# Editing a nanobody against molybdopterin-guanine dinucleotide biosynthesis protein A

The target is molybdopterin-guanine dinucleotide biosynthesis protein A from unclassified Bacteroidota, possibly a single domain of it: MKHLIVKIKSVTVPELYKISILFDDGKKQTIDLESILFGPLYGPLKDAKLFKQVQVDPEVTTVVWPNGADFDPATLYNWSKYESELKERASKWL

The starting nanobody, numbered sequentially along its chain: QVQLQESGGGLVQAGGSLRLSCAASGNTDIIFDMGWYRQAPGKEREFVAAIFRSGRTVYADSVKGRFTISRDNAKNTVYLQMNSLKPEDTAVYYCASNGGIYWGQGTQVTVSS

Backbone model:
Amino acid sequence: MKHLIVKIKSVTVPELYKISILFDDGKKQTIDLESILFGPLYGPLKDAKLFKQVQVDPEVTTVVWPNGADFDPATLYNWSKYESELKERASKWL
Amino acid sequence: QVQLQESGGGLVQAGGSLRLSCAASGNTDIIFDMGWYRQAPGKEREFVAAIFRSGRTVYADSVKGRFTISRDNAKNTVYLQMNSLKPEDTAVYYCASNGGIYWGQGTQVTVSS
């Protein structure tokens, strides 16, 4: 089974374009989203006022922004495994 | 590592309907959204619709009320139901994930008058 099921308990914004997440197993992680904030879905999150409004959606237990954007908790949990690939592919489209 | 495969394109008369499918395979845990973009000849690729893991959807204004995106998380598959098709909807439709980080090869949709 490759799919990881985790829940996000809390989120804060320590710096613009970074989120600090506490997962339900106690893991804490700071995630830098800046390189992937592009296009019509995630580009709006470059607005600092919108970015800072991230909350945990209690129904799906992941982070969500007011415009409806969200991320898969499993992807965030394993960010260090995926970050290089995501950044590299994102840079090819900019 | 991620592969996106579109299906369901074709030729349809104006006013008709088509349903597109996109199946994701490979390391799908990296995927956090899936959606559709389209490109007509001589134009830039434009956003059509997307669905987030939460089930929330976003649509381009030009397709609101006519197109519906849905997702089967168990199958890692998204669907685009396209109703009331217009000649202006003629394009290659691309499945994409993660806001455009992964792309399929595209499927042609042609709407004739």
């Amino acid at each position: 089974m490759k799919h990881l099921i985790v829940k996000i308990k809390s989120v804060t914004v320590p710096e613009l374009y970074k989120i600090s997440i506490l997962f339900d197993d106690g893991k804490k992680q700071t995630i830098d989203l800046e390189s992937i904030l592009f296009g019509p879905l995630y580009g709006p999150l470059k607005d600092a006022k919108l970015f800072k409004q991230v909350q945990v959606d209690p129904e799906v237990t992941t982070v969500v922004w007011p415009n409806g954007a969200d991320f898969d908790p499993a992807t965030l949990y394993n960010w260090s495994k995926y970050e290089s690939e995501l950044k590299e592919r994102a840079s090819k489209w900019l | 590592q991620v592969q996106l495969q579109e299906s369901g394109g074709g030729l349809v008369q104006a006013g008709g309907s088509l349903r597109l499918s996109c199946a994701a395979s490979g390391n799908t845990d990296i995927i956090f959204d899936m959606g559709w973009y389209r490109q007509a000849p001589g134009k830039e690729r434009e956003f059509v619709a997307a669905i987030f893991r939460s089930g929330r959807t976003v649509y381009a204004d030009s397709v609101k009320g006519r197109f519906t995106i849905s997702r089967d998380n168990a199958k890692n598959t998204v669907y685009l139901q396209m109703n009331s098709l217009k000649p202006e909807d003629t394009a290659v439709y691309y499945c994409a994930s993660n806001g455009g980080i992964y792309w399929g090869q595209g499927t042609q949709v042609t709407v004739s008058s």

All structures and outcomes here come from a prediction model, and none rests on a binding measurement.

## 1. What does Y102M do in CDR3?

Y102M is predicted to impair binding, so the starting design remains the baseline. The tyrosine hydrogen-bonds to target E85 and rests against target R89. Methionine keeps the arginine contact but has no hydroxyl to offer the glutamate, which may explain the loss.

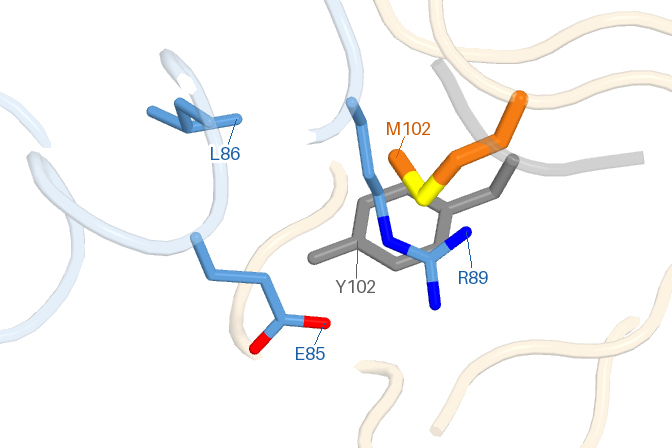
Y102M near target E85, L86 and R89, with the old side chain gray, the new one orange and target residues blue. Here and below, any dashes link polar atoms that lie close in one sampled model; the text counts only contacts that most of the models share.

## 2. What happens when G99M adds a side chain to CDR3?

G99M gives a far poorer predicted binder and is dropped. The glycine only grazes target F38, L41 and Y42, and with methionine the model cannot place the nanobody reliably. There may be too little room for a side chain.

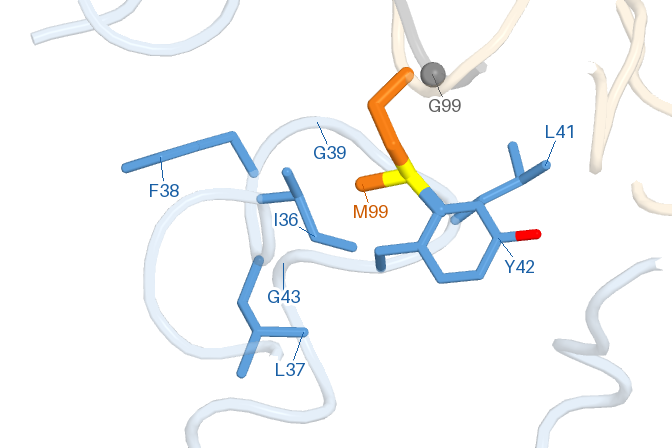
G99M beside target F38, L41 and Y42.

## 3. How do N27D and T28I fare in CDR1?

Together they are predicted to improve binding, and both enter the baseline. Binder N27 only brushes target Y82, whereas D27 lies against it, hydrogen-bonds to it and uses its negative charge to form a salt bridge with target K81. Binder T28 has no stable partner, while the larger I28 meets target H3. Either edit could supply the gain.

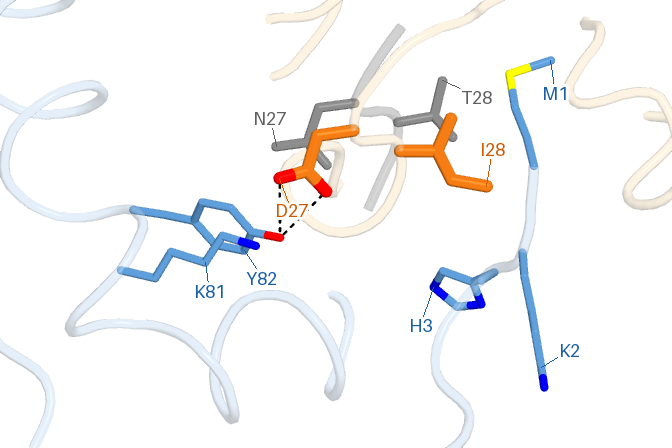
N27D and T28I with target H3, K81 and Y82.

## 4. What comes of removing a CDR2 charge with R53Q?

R53Q makes a better predicted binder and is kept. Arginine contacts target H3 and forms a salt bridge with target D72. The shorter, neutral glutamine leaves the histidine but stays against the aspartate and hydrogen-bonds to it. The salt bridge seems dispensable, perhaps because it does not repay the cost of stripping water from a charge.

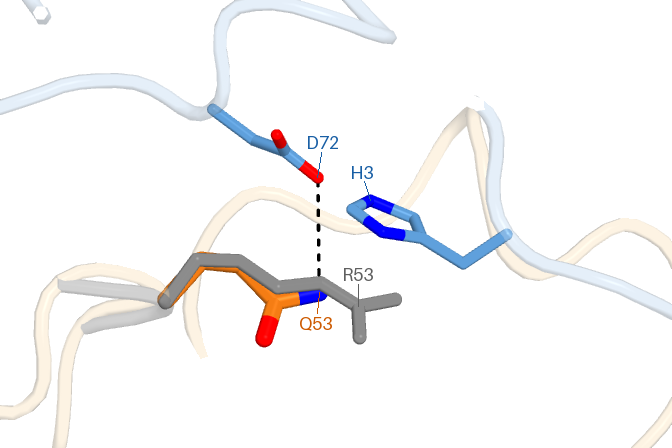
R53Q beside target H3 and D72.

## 5. How do the smaller, polar residues of I30T and F52S compare?

The pair is predicted to impair binding severely, and neither is kept. In CDR1, threonine retains isoleucine's contact with target Y82 but loses target L86. In CDR2, serine trades the ring's spread across target Y42, A69 and D70 for a hydrogen bond to that aspartate. Binder D27 also loses its partners. Lost hydrophobic contact at either edited site is a plausible cause.

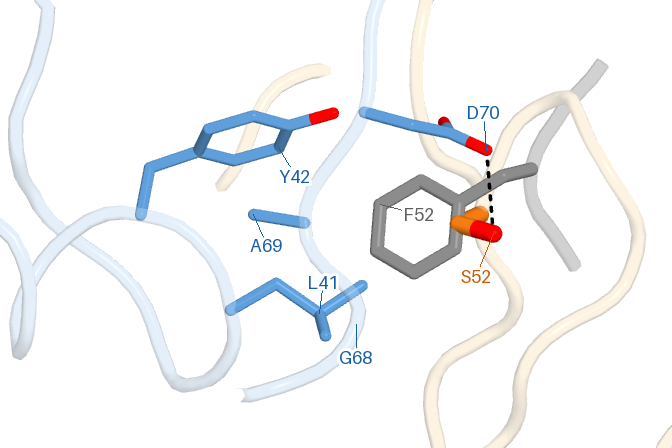
F52S with target Y42, A69 and D70.

## 6. What if Q53R restores the arginine alongside I101P?

This design is a much poorer predicted binder, so the baseline stands. Arginine regains its salt bridge with target D72. In CDR3, I101 nestles among target I36, F38, L86 and R89, while proline merely skims the last of these. Leaving that largely hydrophobic patch probably hurts, though trial 4 suggests the arginine costs something too.

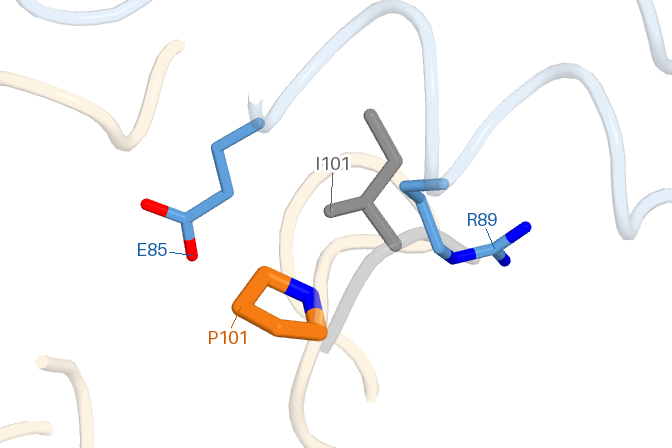
I101P near target E85 and R89, with the old binder laid onto the new pose.

## 7. What changes with the leucines of F52L and I101L?

Predicted binding is greatly impaired, and both edits are discarded. Binder L52 contacts target L41 in place of Y42. Binder L101 exchanges target I36 for A90 and makes a backbone hydrogen bond to target R89. Meanwhile, binder D27 leaves target K81 and Y82 and sits near the like-charged target E85. Both edits preserve hydrophobic character, so shape seems to matter at one or both sites.

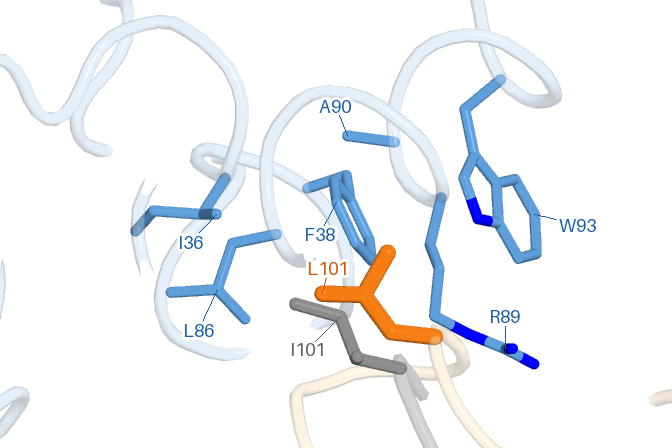
I101L among target I36, F38, L86, R89 and A90.

## 8. How does the interface respond to the rings of I30Y and G99F?

The result is a far poorer predicted binder, and the baseline stays. Binder F99 reaches target I36, Y42 and F71, but the nanobody shifts. Binder Y30 gives up target Y82 and L86, and binder D27 loses its salt bridge. The new contacts appear to come at the expense of established ones.

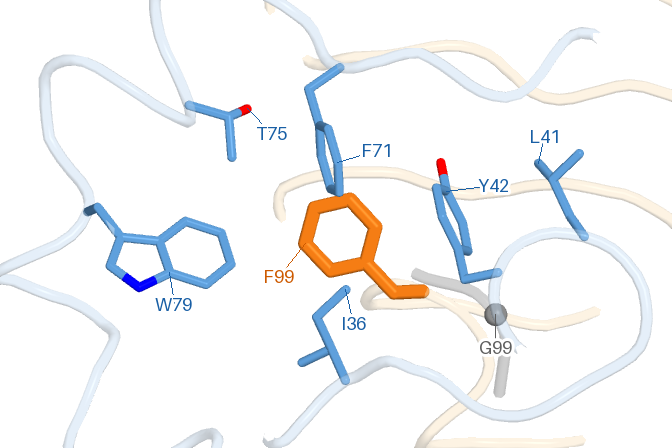
G99F with target I36, Y42 and F71.

## 9. What does G99L do on its own?

G99L is predicted to impair binding sharply and is set aside. Leucine presses against target F38 and Y42, which glycine only grazes. However, binder D29 loses contact with target Y82, and binder F32 with target D72. Bulk here may keep CDR1 from seating properly.

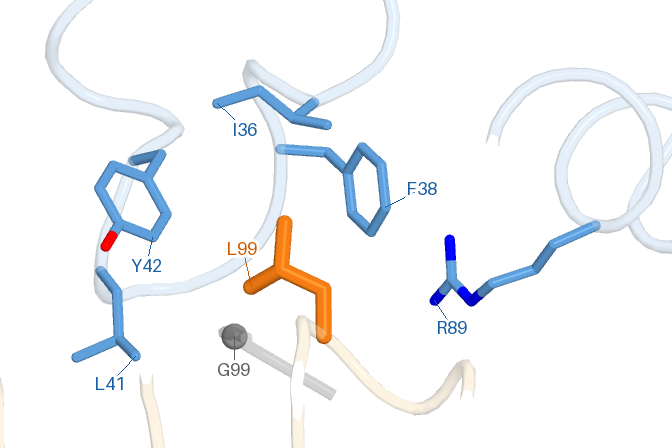
G99L beside target F38 and Y42.

## 10. What about the polar G99N, paired with V58A in CDR2?

This is a much poorer predicted binder, and neither edit carries forward. Asparagine hydrogen-bonds to the backbone of target I36 and F38, yet binder F32 loses target I36 and D72. Alanine keeps little of valine's contact with target L41. The effects cannot be separated, but the disturbed CDR1 again suggests crowding at binder position 99.

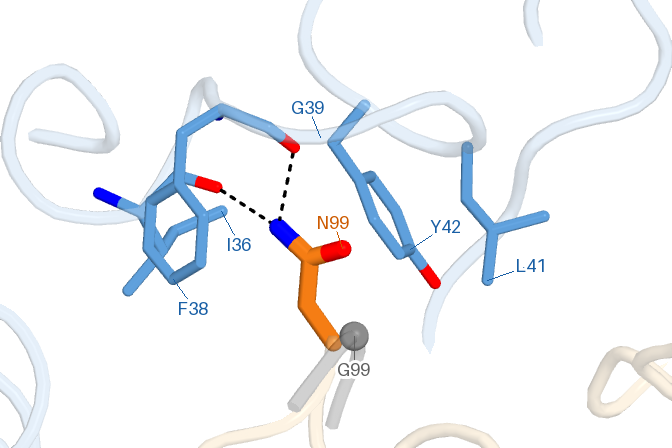
G99N with target I36, F38 and Y42.

## 11. What is the effect of D33E in CDR1 with R56W in CDR2?

The combination is predicted to improve binding and becomes the baseline. The longer glutamate gives up aspartate's hydrogen bond to target Y42 but lies against both that ring and target L41. Tryptophan keeps arginine's contact with target G68, while losing target V64 and the salt bridges to target D57 and D70. These contacts do not readily explain the gain, and neither edit can take sole credit.

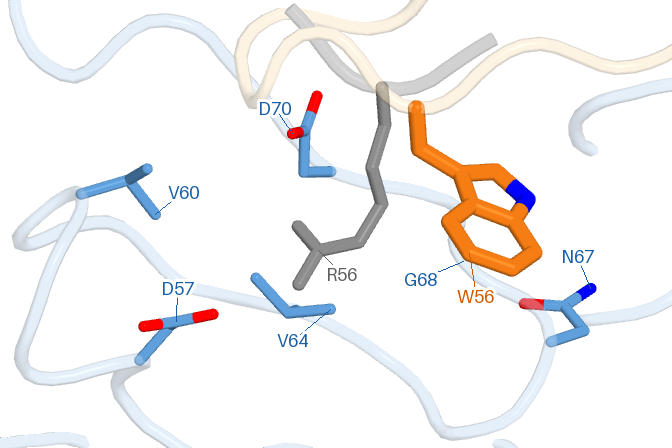
R56W near target D57, V64, G68 and D70.

## 12. What follows when E33S shortens that CDR1 side chain?

E33S yields a poorer predicted binder, so glutamate stays. Serine hydrogen-bonds to target Y42 but no longer rests against it or target L41. Since aspartate also makes that bond, glutamate's extra reach may be worth more here than a hydrogen bond.

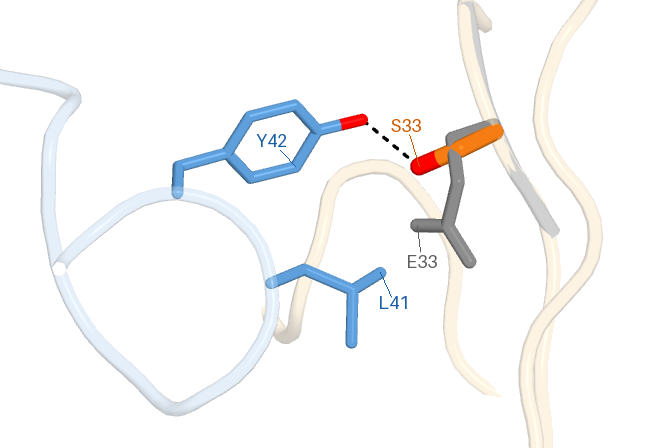
E33S beside target L41 and Y42.

## 13. How do I31K in CDR1 and N98I in CDR3 play out?

They are predicted to impair binding heavily and are dropped. Binder I31 lightly touches target D72 and T75, while lysine finds no lasting partner. Binder N98 skims target F38, Y42 and L86, and isoleucine keeps only the last. The nanobody moves and its D27 loses its contacts, hinting that one or both original residues support loop shape.

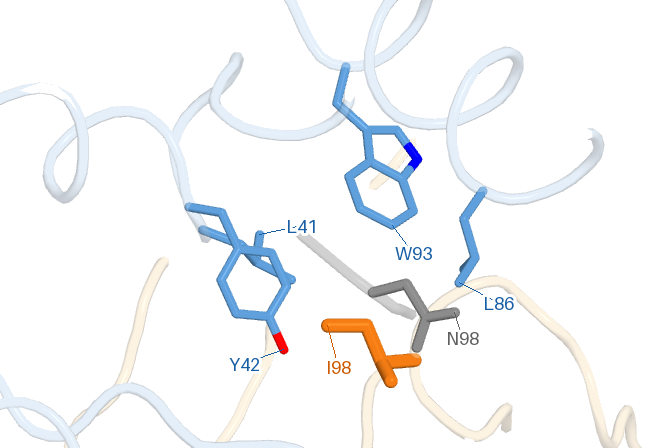
N98I with target L41, Y42, L86 and W93.

## 14. What does I30S do in company with Q53R?

The pair gives a poorer predicted binder, leaving the baseline unchanged. Like threonine earlier, serine keeps target Y82 but loses target L86. Arginine retains glutamine's contacts and adds a salt bridge to target D72. Both edits may contribute, and that salt bridge again fails to signal a gain.

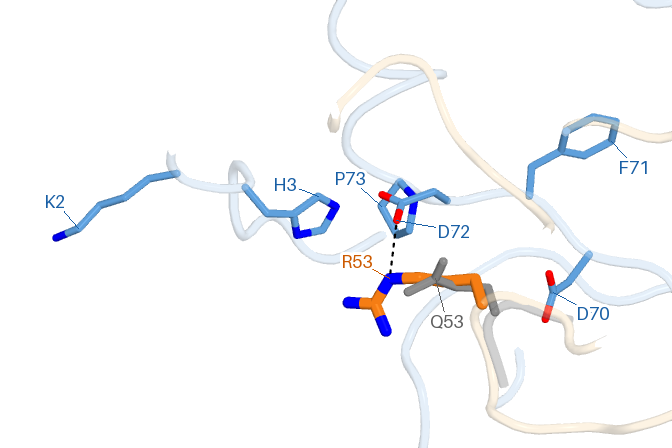
Q53R near target D70, F71 and D72.

## 15. How does I31N fare alone?

I31N is predicted to impair binding greatly and is not kept. Both side chains make only glancing contact with target D72 and T75, so the contacts do not explain the result. Isoleucine may help hold CDR1 in shape.

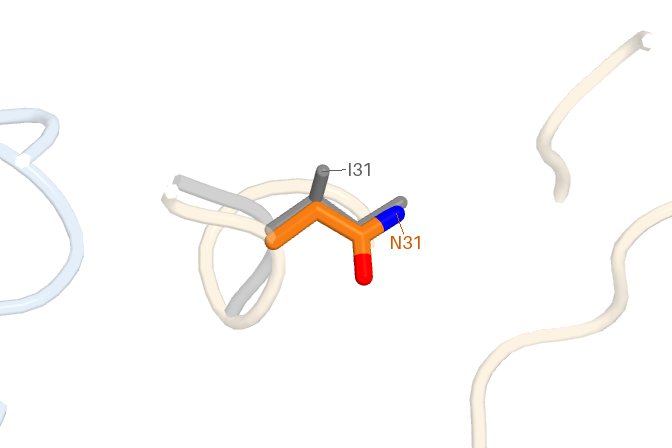
I31N, with no target residue close enough to be drawn.

## 16. What happens when I28L accompanies F52L?

The design is a far poorer predicted binder, and the baseline holds. Binder L28 keeps only a faint contact with target H3. Binder L52 loses target Y42 and D70, while binder F47 and A50 lose target L41. Every replacement of binder F52 loses the tyrosine contact, suggesting that the ring matters, although none is tested alone.

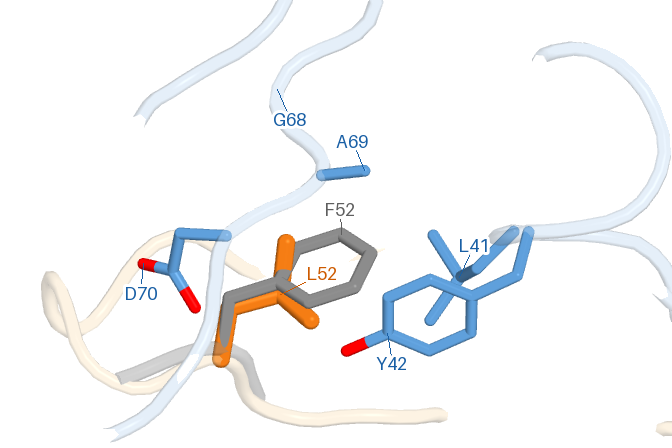
F52L with target L41, Y42 and D70.

## What this target wants from a binder

The best design carries N27D, T28I, D33E, R53Q and R56W, and is a far better predicted binder than the start, with a confidently modelled interface.

Its sequence: QVQLQESGGGLVQAGGSLRLSCAASGDIDIIFEMGWYRQAPGKEREFVAAIFQSGWTVYADSVKGRFTISRDNAKNTVYLQMNSLKPEDTAVYYCASNGGIYWGQGTQVTVSS

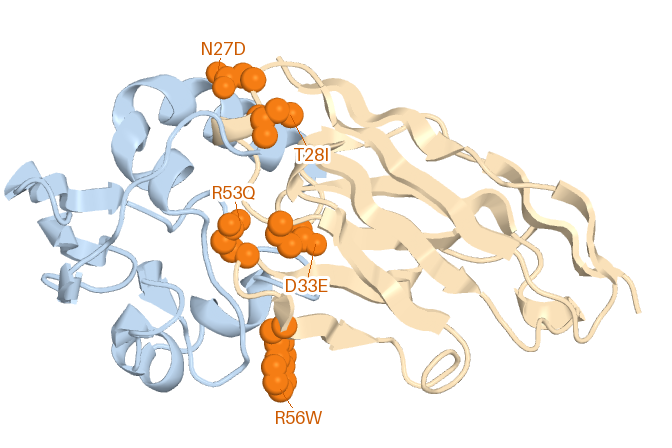
The final complex, with the target pale blue, the binder pale orange and side chains that differ from the start as orange spheres.

The predictions favor a closely fitted hydrophobic core. Binder I30 meets target Y82 and L86, and binder I101 sits among target I36, F38, L86 and R89. The aromatic binder residues F32 and F52 both contact target Y42. In the framework, the unedited F47 covers target P40 and L41, and binder W103 meets target W93.

Around this core, they favor a binder with D27 facing target K81, I28 against target H3, a neutral Q53 beside target D72, a long E33 across target L41 and Y42, and Y102 offering its hydroxyl to target E85. Binder D29 and S54 add hydrogen bonds, while the separate value of binder W56 is unknown.

The predictions also favor keeping binder G99 and I31, despite their light contact with the target. They argue against adding a side chain at binder position 99 and, less certainly because the edits come in pairs, against shrinking or reshaping binder I30, F52 and I101, even when a new hydrogen bond appears.